# Mutating a minibinder against a Fido domain protein

The target was a Fido domain-containing protein from Lactobacillaceae.

Target sequence: MNEQAEESYLQQLLVDAKKSATEKSIELMYHLMCNQIFWDGNKRTATLIANKYMIDNGIGLINIPLDYWAEWNQLIADYYYDNDMCKLKEWTYKVGIQGIDTYQRK

Starting minibinder: SEAEEAREDFRKNMENMSQEVLKKLLMQLKRLKRVVRLLSRLSSKRPPSEESKQFNKMLMELLEEMMEEVEEAIKAAN

In silico complex, binder last:
Amino acid sequence: MNEQAEESYLQQLLVDAKKSATEKSIELMYHLMCNQIFWDGNKRTATLIANKYMIDNGIGLINIPLDYWAEWNQLIADYYYDNDMCKLKEWTYKVGIQGIDTYQRK
Amino acid sequence: SEAEEAREDFRKNMENMSQEVLKKLLMQLKRLKRVVRLLSRLSSKRPPSEESKQFNKMLMELLEEMMEEVEEAIKAAN
Repeated sequence: MNEQAEESYLQQLLVDAKKSATEKSIELMYHLMCNQIFWDGNKRTATLIANKYMIDNGIGLINIPLDYWAEWNQLIADYYYDNDMCKLKEWTYKVGIQGIDTYQRK
Repeated sequence: SEAEEAREDFRKNMENMSQEVLKKLLMQLKRLKRVVRLLSRLSSKRPPSEESKQFNKMLMELLEEMMEEVEEAIKAAN
């Protein structure tokens, strides 16, 4: 993805009033995992960058414990296959969010 | 910490990368730095907290250190 297209994507994601900051952070994380160069490092760096957004908004952290990584990898592969992030996002929200502020209008 | 784990995984994976893959990795790291800067510019209208400033500093330093290591590895792979 070229730089202008990525900036446009981020602008559209971040200003979407229908999504919570937590949902935006999760979508950002999986966007950054696209076109992976290496397996585990790409997940860790994408998670760290999504957590910048989480911390900037004061809404907790994304942390997917290593015990869940096999399931995580399968759900990521499913998303890449069918281009449908819904199951992956729901799973991530359920399993990987710590200290979340669920009141979105803050 | 997660940053230390990310660096350790990065170094381990980098040891087995060809020069061509290392160049692609460098481009990806440059992309990630750009994204971090865009997030700072686009995502908040309020001044950042001290926690946000410290995390952003750590994240940018991590990405810069990873880029330096990749650049050195590219030179060594010649």

All structures and outcomes here were predicted by computer and judged at the interface, not measured.

## Tyrosine at 2, arginine at 21

With tyrosine in place of the binder's Glu2 and arginine in place of Val21, the first candidate ranked better than the start and became the current lead. Glu2 had only grazed the target, whereas the tyrosine lay against its Arg44, Thr47 and Leu48. Arg21 exchanged a faint contact with target Ile37 for a hydrogen bond to the backbone of Phe38. Either mutation could have supplied the gain.

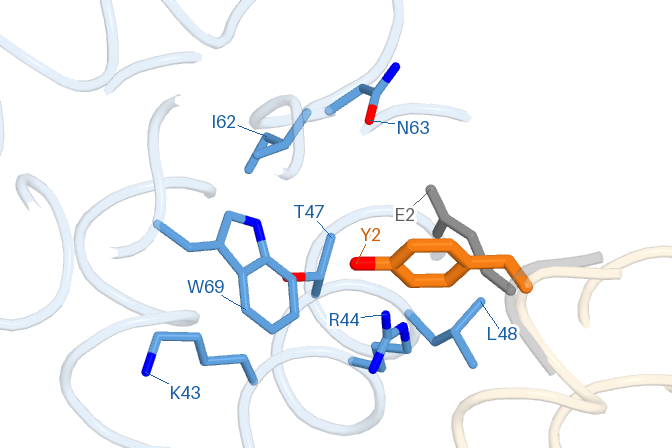
Tyrosine (orange) in place of Glu2 (gray), with target residues including Arg44, Thr47 and Leu48 in blue. Throughout, dashed lines are the polar contacts of just the one model drawn; only those that persist from model to model count as bonds in the text.

## Alanine at 38, asparagine at 59

Alanine in place of the binder's Leu38 and asparagine in place of Leu59 made a far poorer predicted binder. Leu38 had covered target Glu7 and Leu10, and Leu59 had rested on target Leu48, Ile49 and Lys52. Alanine scarcely reached Leu10, while asparagine hydrogen-bonded to the Leu48 backbone, probably poor compensation for so much lost nonpolar packing.

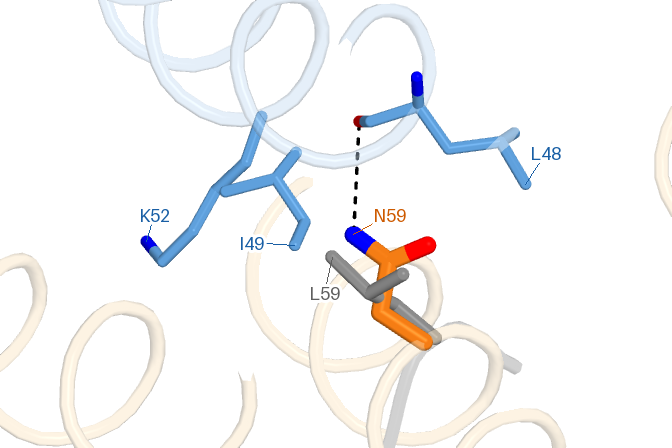
Asparagine in place of Leu59, beside target Leu48, Ile49 and Lys52.

## Methionine at 10, valine at 21

A candidate with methionine in place of Phe10 and valine back in place of Arg21 was predicted to bind better, and took over as the current lead. Methionine leaned on target Trp39, as phenylalanine had, and valine gave up the bond to target Phe38. Nearby, binder Asp9 and Asn13 gained contacts with target Asp40, so the flexible methionine may have let the first helix settle differently, though it was not tested alone.

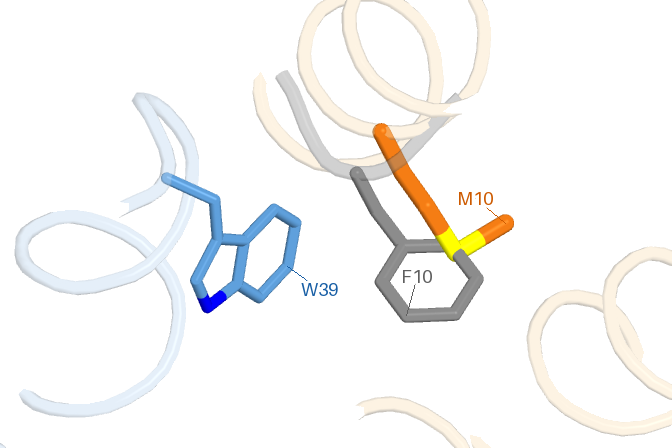
Methionine in place of Phe10, next to target Trp39.

## Serine at 13, tyrosine at 55

Serine in place of the binder's Asn13 and tyrosine in place of Phe55 ranked better, and both were carried forward. Like asparagine, serine touched target Trp39 and hydrogen-bonded to Asp40, but it also bonded to the Asp40 backbone. Tyrosine preserved the ring's contacts with target Leu48, Asn51, Lys52 and Ile55 and added a hydrogen bond to the Leu48 backbone. One or both backbone bonds plausibly helped.

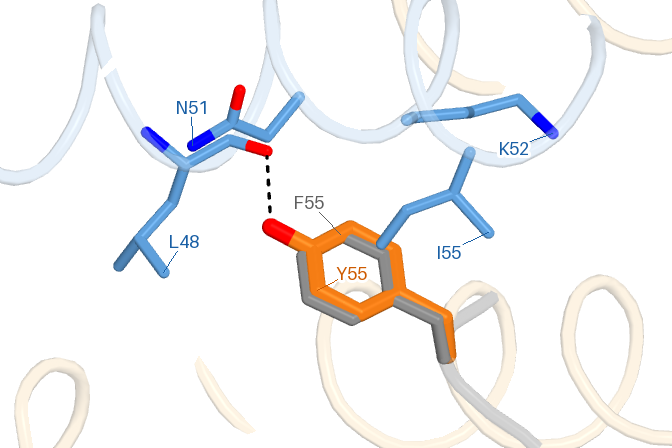
Tyrosine in place of Phe55, among target Leu48, Asn51, Lys52 and Ile55.

## Asparagine at 34, isoleucine at 38

Predicted binding hardly changed with asparagine in place of the binder's Arg34 and isoleucine in place of Leu38, so the current lead stayed. Isoleucine took over leucine's contacts with target Glu7 and Leu10. The shorter asparagine lost the salt bridge to target Glu3, suggesting that this charge pair contributed little.

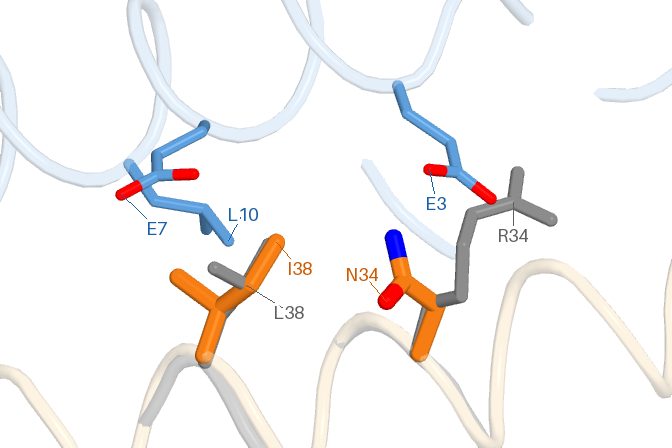
Isoleucine in place of Leu38 and asparagine in place of Arg34, with target Glu3, Glu7 and Leu10.

## Phenylalanine at 39, histidine at 63

The candidate carrying phenylalanine in place of Leu39 and histidine in place of Leu63 ranked worse. Phenylalanine kept leucine's contacts with target Leu14, Leu28 and Lys52 and reached Tyr53, while histidine pressed more closely on target Ile49. However, binder Ser40 and Asn56 lost their hydrogen bonds to target Lys52. The larger ring may have displaced that lysine, or polar histidine may have suited Ile49 poorly.

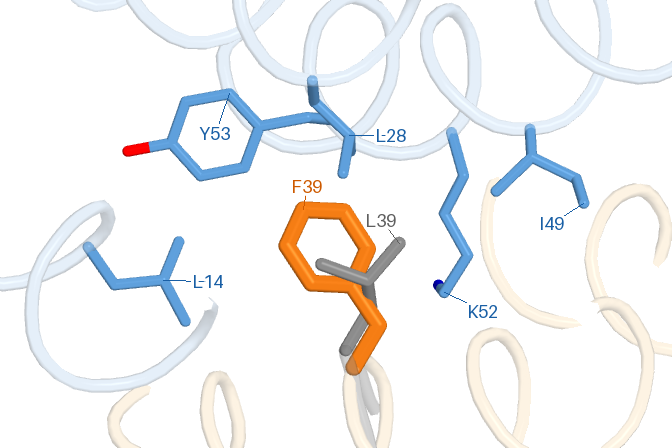
Phenylalanine in place of Leu39, near target Leu14, Leu28, Lys52 and Tyr53.

## Glutamate at 2, alanine at 52

Glutamate in place of the binder's Tyr2 and alanine in place of Ser52 ranked about level with the current lead and were not kept. Glutamate traded tyrosine's packing against target Arg44, Thr47 and Leu48 for a salt bridge to Arg44, perhaps an even exchange. Alanine could not make serine's hydrogen bond to target Asp56, at no evident cost.

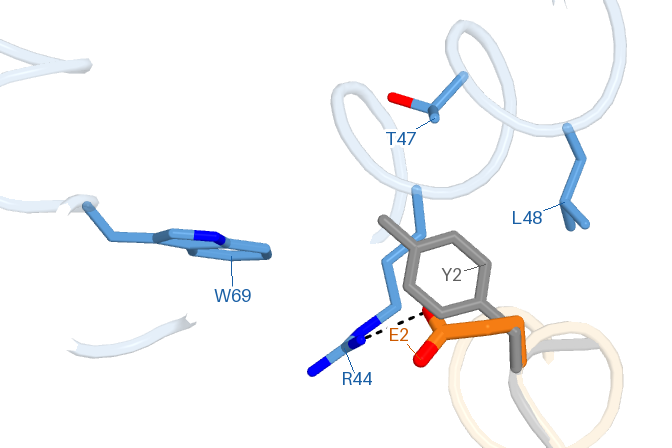
Glutamate in place of Tyr2, with target Arg44, Thr47 and Leu48.

## Glutamate at 2, isoleucine at 31

When glutamate in place of Tyr2 came with isoleucine in place of Arg31, the candidate was predicted to bind worse. Glutamate again paired with target Arg44. Arg31 had formed a salt bridge to target Glu6 and hydrogen bonds to the backbone of His31, Leu32 and Cys34; isoleucine merely rested against target Met1, Asn2 and Glu6. Since glutamate had just been tolerated, losing arginine's network was the likelier cause.

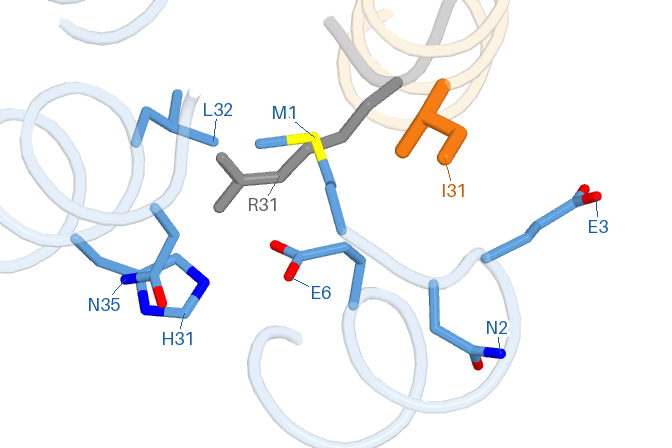
Isoleucine in place of Arg31, with target Met1, Asn2, Glu6, His31 and Leu32.

## Isoleucine at 10 and 13

Isoleucine in place of both Met10 and Ser13 produced a far poorer predicted binder. Both positions still touched target Trp39, but serine's hydrogen bonds to target Asp40 were gone. A nonpolar branch beside that aspartate was probably unfavorable, and the two stiff side chains may also have fitted poorly around the tryptophan.

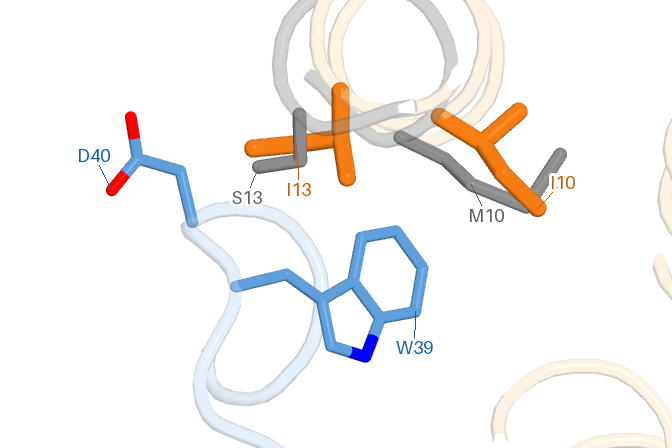
Isoleucine in place of both Ser13 and Met10, beside target Trp39 and Asp40.

## Isoleucine at 24, threonine at 28

Isoleucine in place of the binder's Lys24 and threonine in place of Gln28 left the ranking essentially unchanged, and neither was adopted. Isoleucine kept lysine's contact with target Ile37 and added Gln36. Threonine stayed against target Asn35 but lacked glutamine's hydrogen bond to the backbone of target Leu32. The changes may have cancelled, or each mattered little.

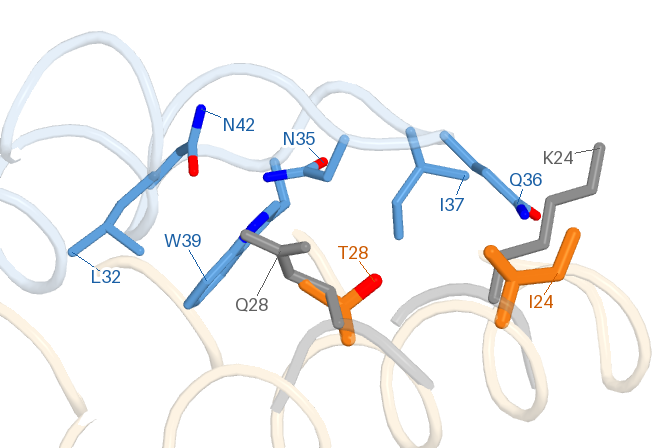
Threonine in place of Gln28 and isoleucine in place of Lys24, near target Leu32, Asn35, Gln36 and Ile37.

## Glutamate at 9, isoleucine at 41

A candidate with glutamate in place of Asp9 and isoleucine in place of Arg41 ranked about the same and was set aside. The longer glutamate retained the salt bridge to target Arg44 and added packing there and on Gly41. Isoleucine found no lasting partner where arginine had paired with target Glu7, so that bridge looked dispensable.

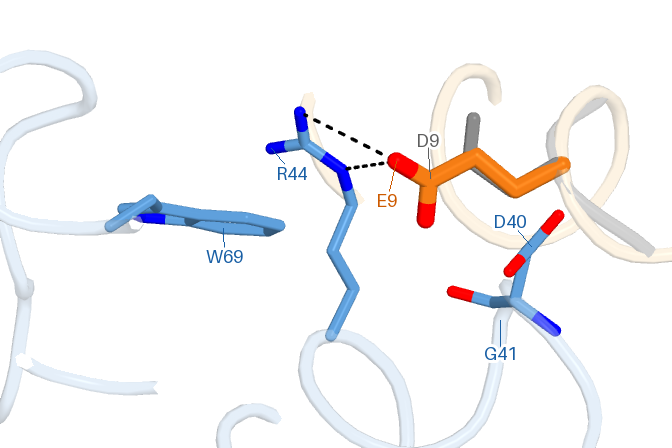
Glutamate in place of Asp9, with target Asp40, Gly41 and Arg44.

## Threonine at 6, arginine at 10

With threonine in place of Ala6 and arginine in place of Met10, the binder ranked worse. Alanine had fitted against target Arg44 and methionine against Trp39, but their replacements only brushed those partners. Binder Tyr2, Glu5 and Asp9 also lost contacts, as though added bulk or charge had eased the first helix away.

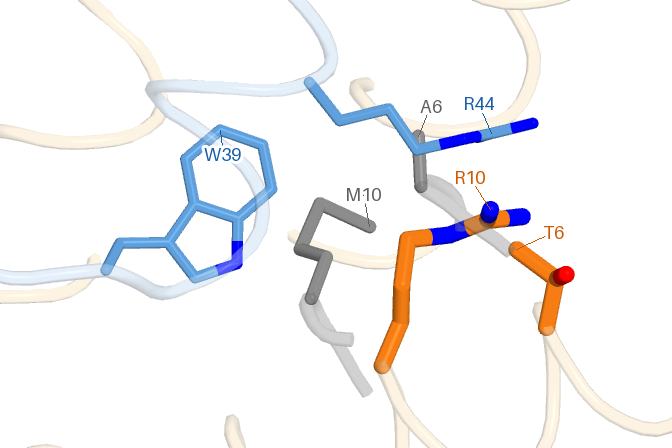
Threonine in place of Ala6 and arginine in place of Met10, with the old binder overlaid on the new pose, near target Trp39 and Arg44.

## Valine at 3, asparagine at 34

Valine in place of Ala3 and asparagine in place of Arg34 gave a comparable predicted binder, which did not replace the current lead. Valine sat against target Leu48, which alanine had hardly reached, without apparent benefit. Asparagine again gave up the salt bridge to target Glu3, strengthening the case that it was optional.

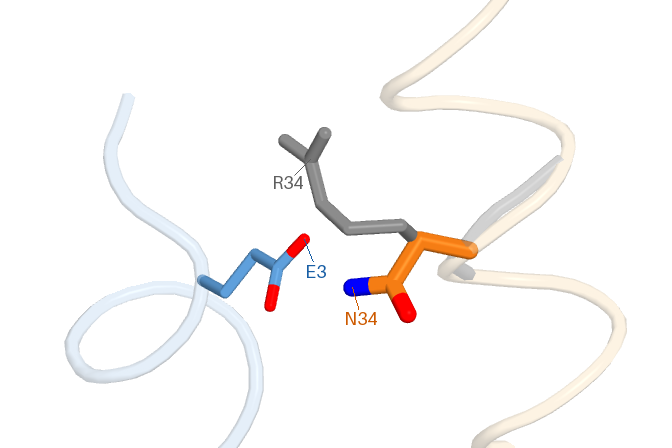
Asparagine in place of Arg34, beside target Glu3.

## Tryptophan at 24, lysine at 35

The candidate with tryptophan in place of Lys24 and lysine in place of Val35 was predicted to bind worse. Tryptophan added target Trp39 to the existing Ile37 contact, but neighboring binder Leu25 and Gln28 lost contacts. Val35 had nestled among target Glu6, Leu10 and Leu32; lysine gained a salt bridge to Glu6 and let go of Leu10. Charge among those leucines, or crowding by tryptophan, could have outweighed the gains.

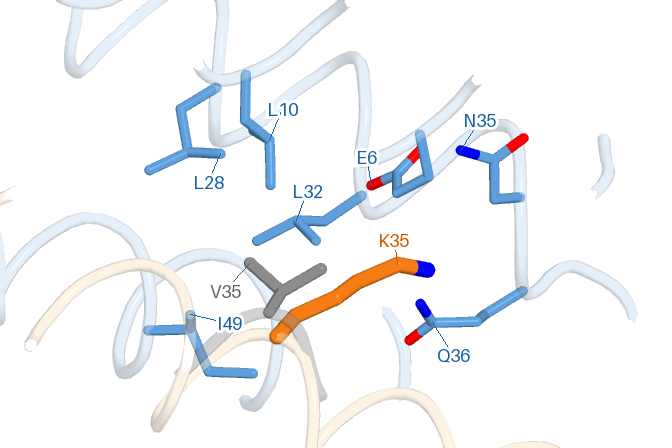
Lysine in place of Val35, among target Glu6, Leu10, Leu28 and Leu32.

## Tyrosine at 9, alanine at 63

Tyrosine in place of the binder's Asp9 and alanine in place of Leu63 ranked worse. Tyrosine lay against target Asp40 and Arg44 but had no charge to sustain the salt bridge to Arg44. Alanine lost leucine's marginal contacts with target Thr45 and Ile49. The missing bridge was a plausible cause, although shrinking Leu63 could also have loosened the binder's own fold.

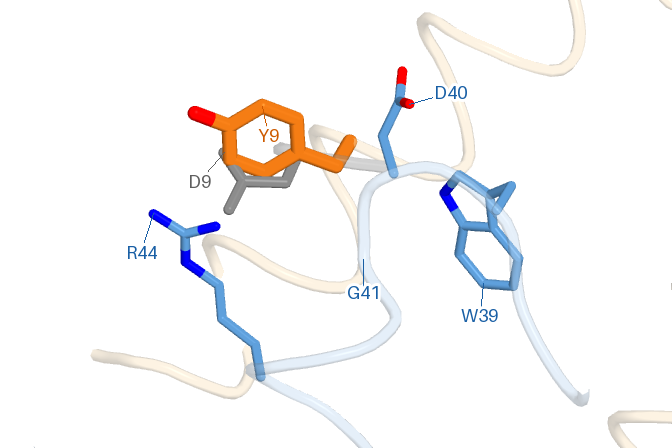
Tyrosine in place of Asp9, near target Trp39, Asp40 and Arg44.

## Arginine at 12, methionine at 32

The ranking held steady with arginine in place of the binder's Lys12 and methionine in place of its Leu32, and the current lead was retained. Lysine had no stable target contact, and arginine only skimmed target Asp40. Methionine kept target Thr45 and Ile49 while exchanging target Leu32 for Trp39, suggesting room for either hydrophobic side chain.

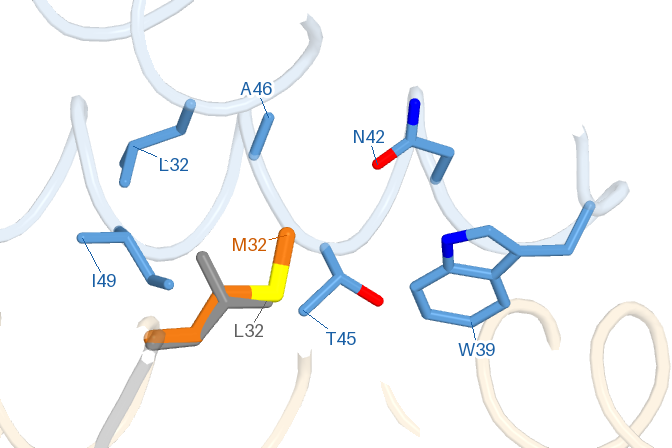
Methionine in place of binder Leu32, with target Leu32, Trp39, Thr45 and Ile49.

## Glutamate at 2, glycine at 52

A candidate combining glutamate in place of Tyr2 with glycine in place of Ser52 was predicted to bind about as well, and was not taken forward. A salt bridge to target Arg44 once more replaced the ring's packing, and glycine dropped the hydrogen bond to target Asp56. Neither the tyrosine nor the serine appeared essential.

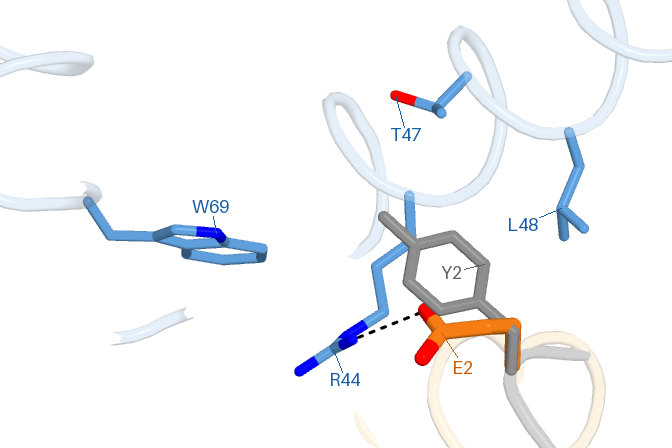
Glutamate in place of Tyr2, near target Arg44, Thr47, Leu48 and Trp69.

## Isoleucine at 36, proline at 59

Isoleucine in place of the binder's Val36 and proline in place of Leu59 ranked far worse. Isoleucine matched valine's contacts with target Ile49 and Lys52. Proline kept only a trace of contact with target Leu48, where leucine had spanned Leu48, Ile49 and Lys52, and binder Leu39 and Ser40 lost hold of that lysine. Proline, which also tends to break helices, was the likelier culprit.

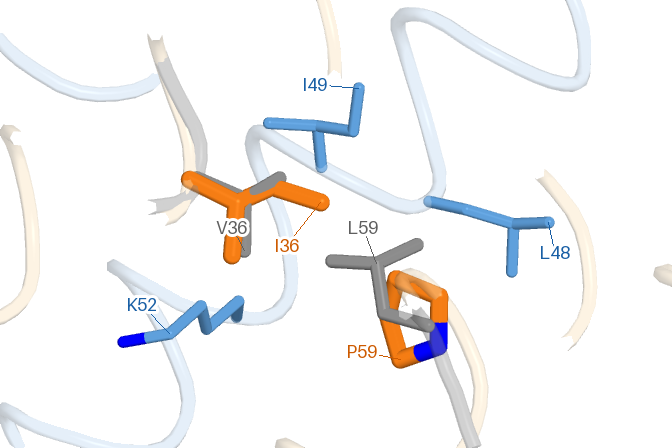
Proline in place of Leu59 and isoleucine in place of Val36, with target Leu48, Ile49 and Lys52.

## Glutamate at 9, glycine at 31

Glutamate in place of Asp9 and glycine in place of Arg31 yielded a poorer predicted binder. Glutamate kept the bridge to target Arg44, as it had when tolerated earlier. Glycine erased arginine's links to target Glu6, His31, Leu32 and Cys34, which probably explained the decline, despite new hydrogen bonds from binder Gln28.

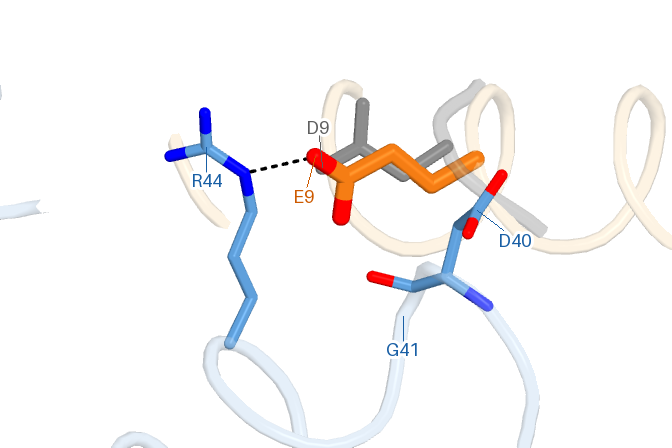
Glutamate in place of Asp9, beside target Asp40, Gly41 and Arg44.

## What this target wants from a binder

The best design was the fourth candidate, which ranked far better than the start and had a confidently predicted interface. It carried tyrosine in place of Glu2, methionine in place of Phe10, serine in place of Asn13 and tyrosine in place of Phe55.

Final sequence: SYAEEAREDMRKSMENMSQEVLKKLLMQLKRLKRVVRLLSRLSSKRPPSEESKQYNKMLMELLEEMMEEVEEAIKAAN

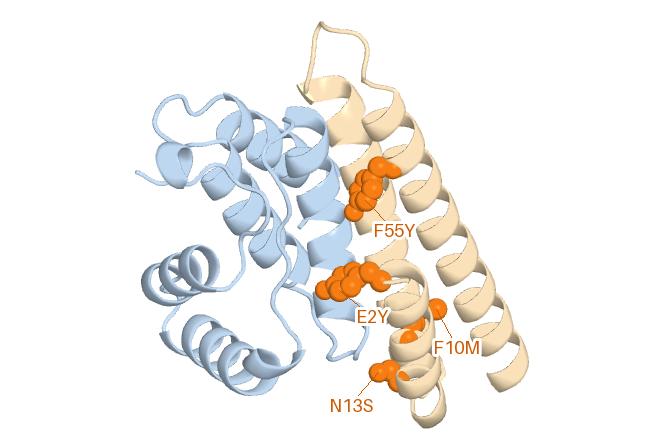
The whole complex, with the target pale blue, the binder pale orange and side chains that differ from the start as orange spheres.

Mutations came in pairs, so preferences at single positions remain inferences. The predictions favored a hydrophobic center: binder Leu59 against target Leu48, Ile49 and Lys52, with binder Tyr55 alongside offering a ring and a hydrogen bond. Aliphatic residues at binder positions 32, 35, 38 and 39 suited the target's leucine-rich surface.

Around that center, the predictions favored polar side chains that reached the target's backbone, namely arginine at binder position 31 and serine at 13. They also favored methionine at 10 against target Trp39, with an acid at 9 and a small residue at 6 facing target Arg44. Binder positions 2, 34, 41 and 52 were more forgiving.

The changes to avoid, by these predictions, were asparagine or proline at 59, isoleucines at 10 and 13 together, and removal of Arg31. Positive charge at 10 or 35, alanine at 38, aromatic rings at 9, 24 or 39, and replacements of Leu63 also appeared only in candidates that ranked worse.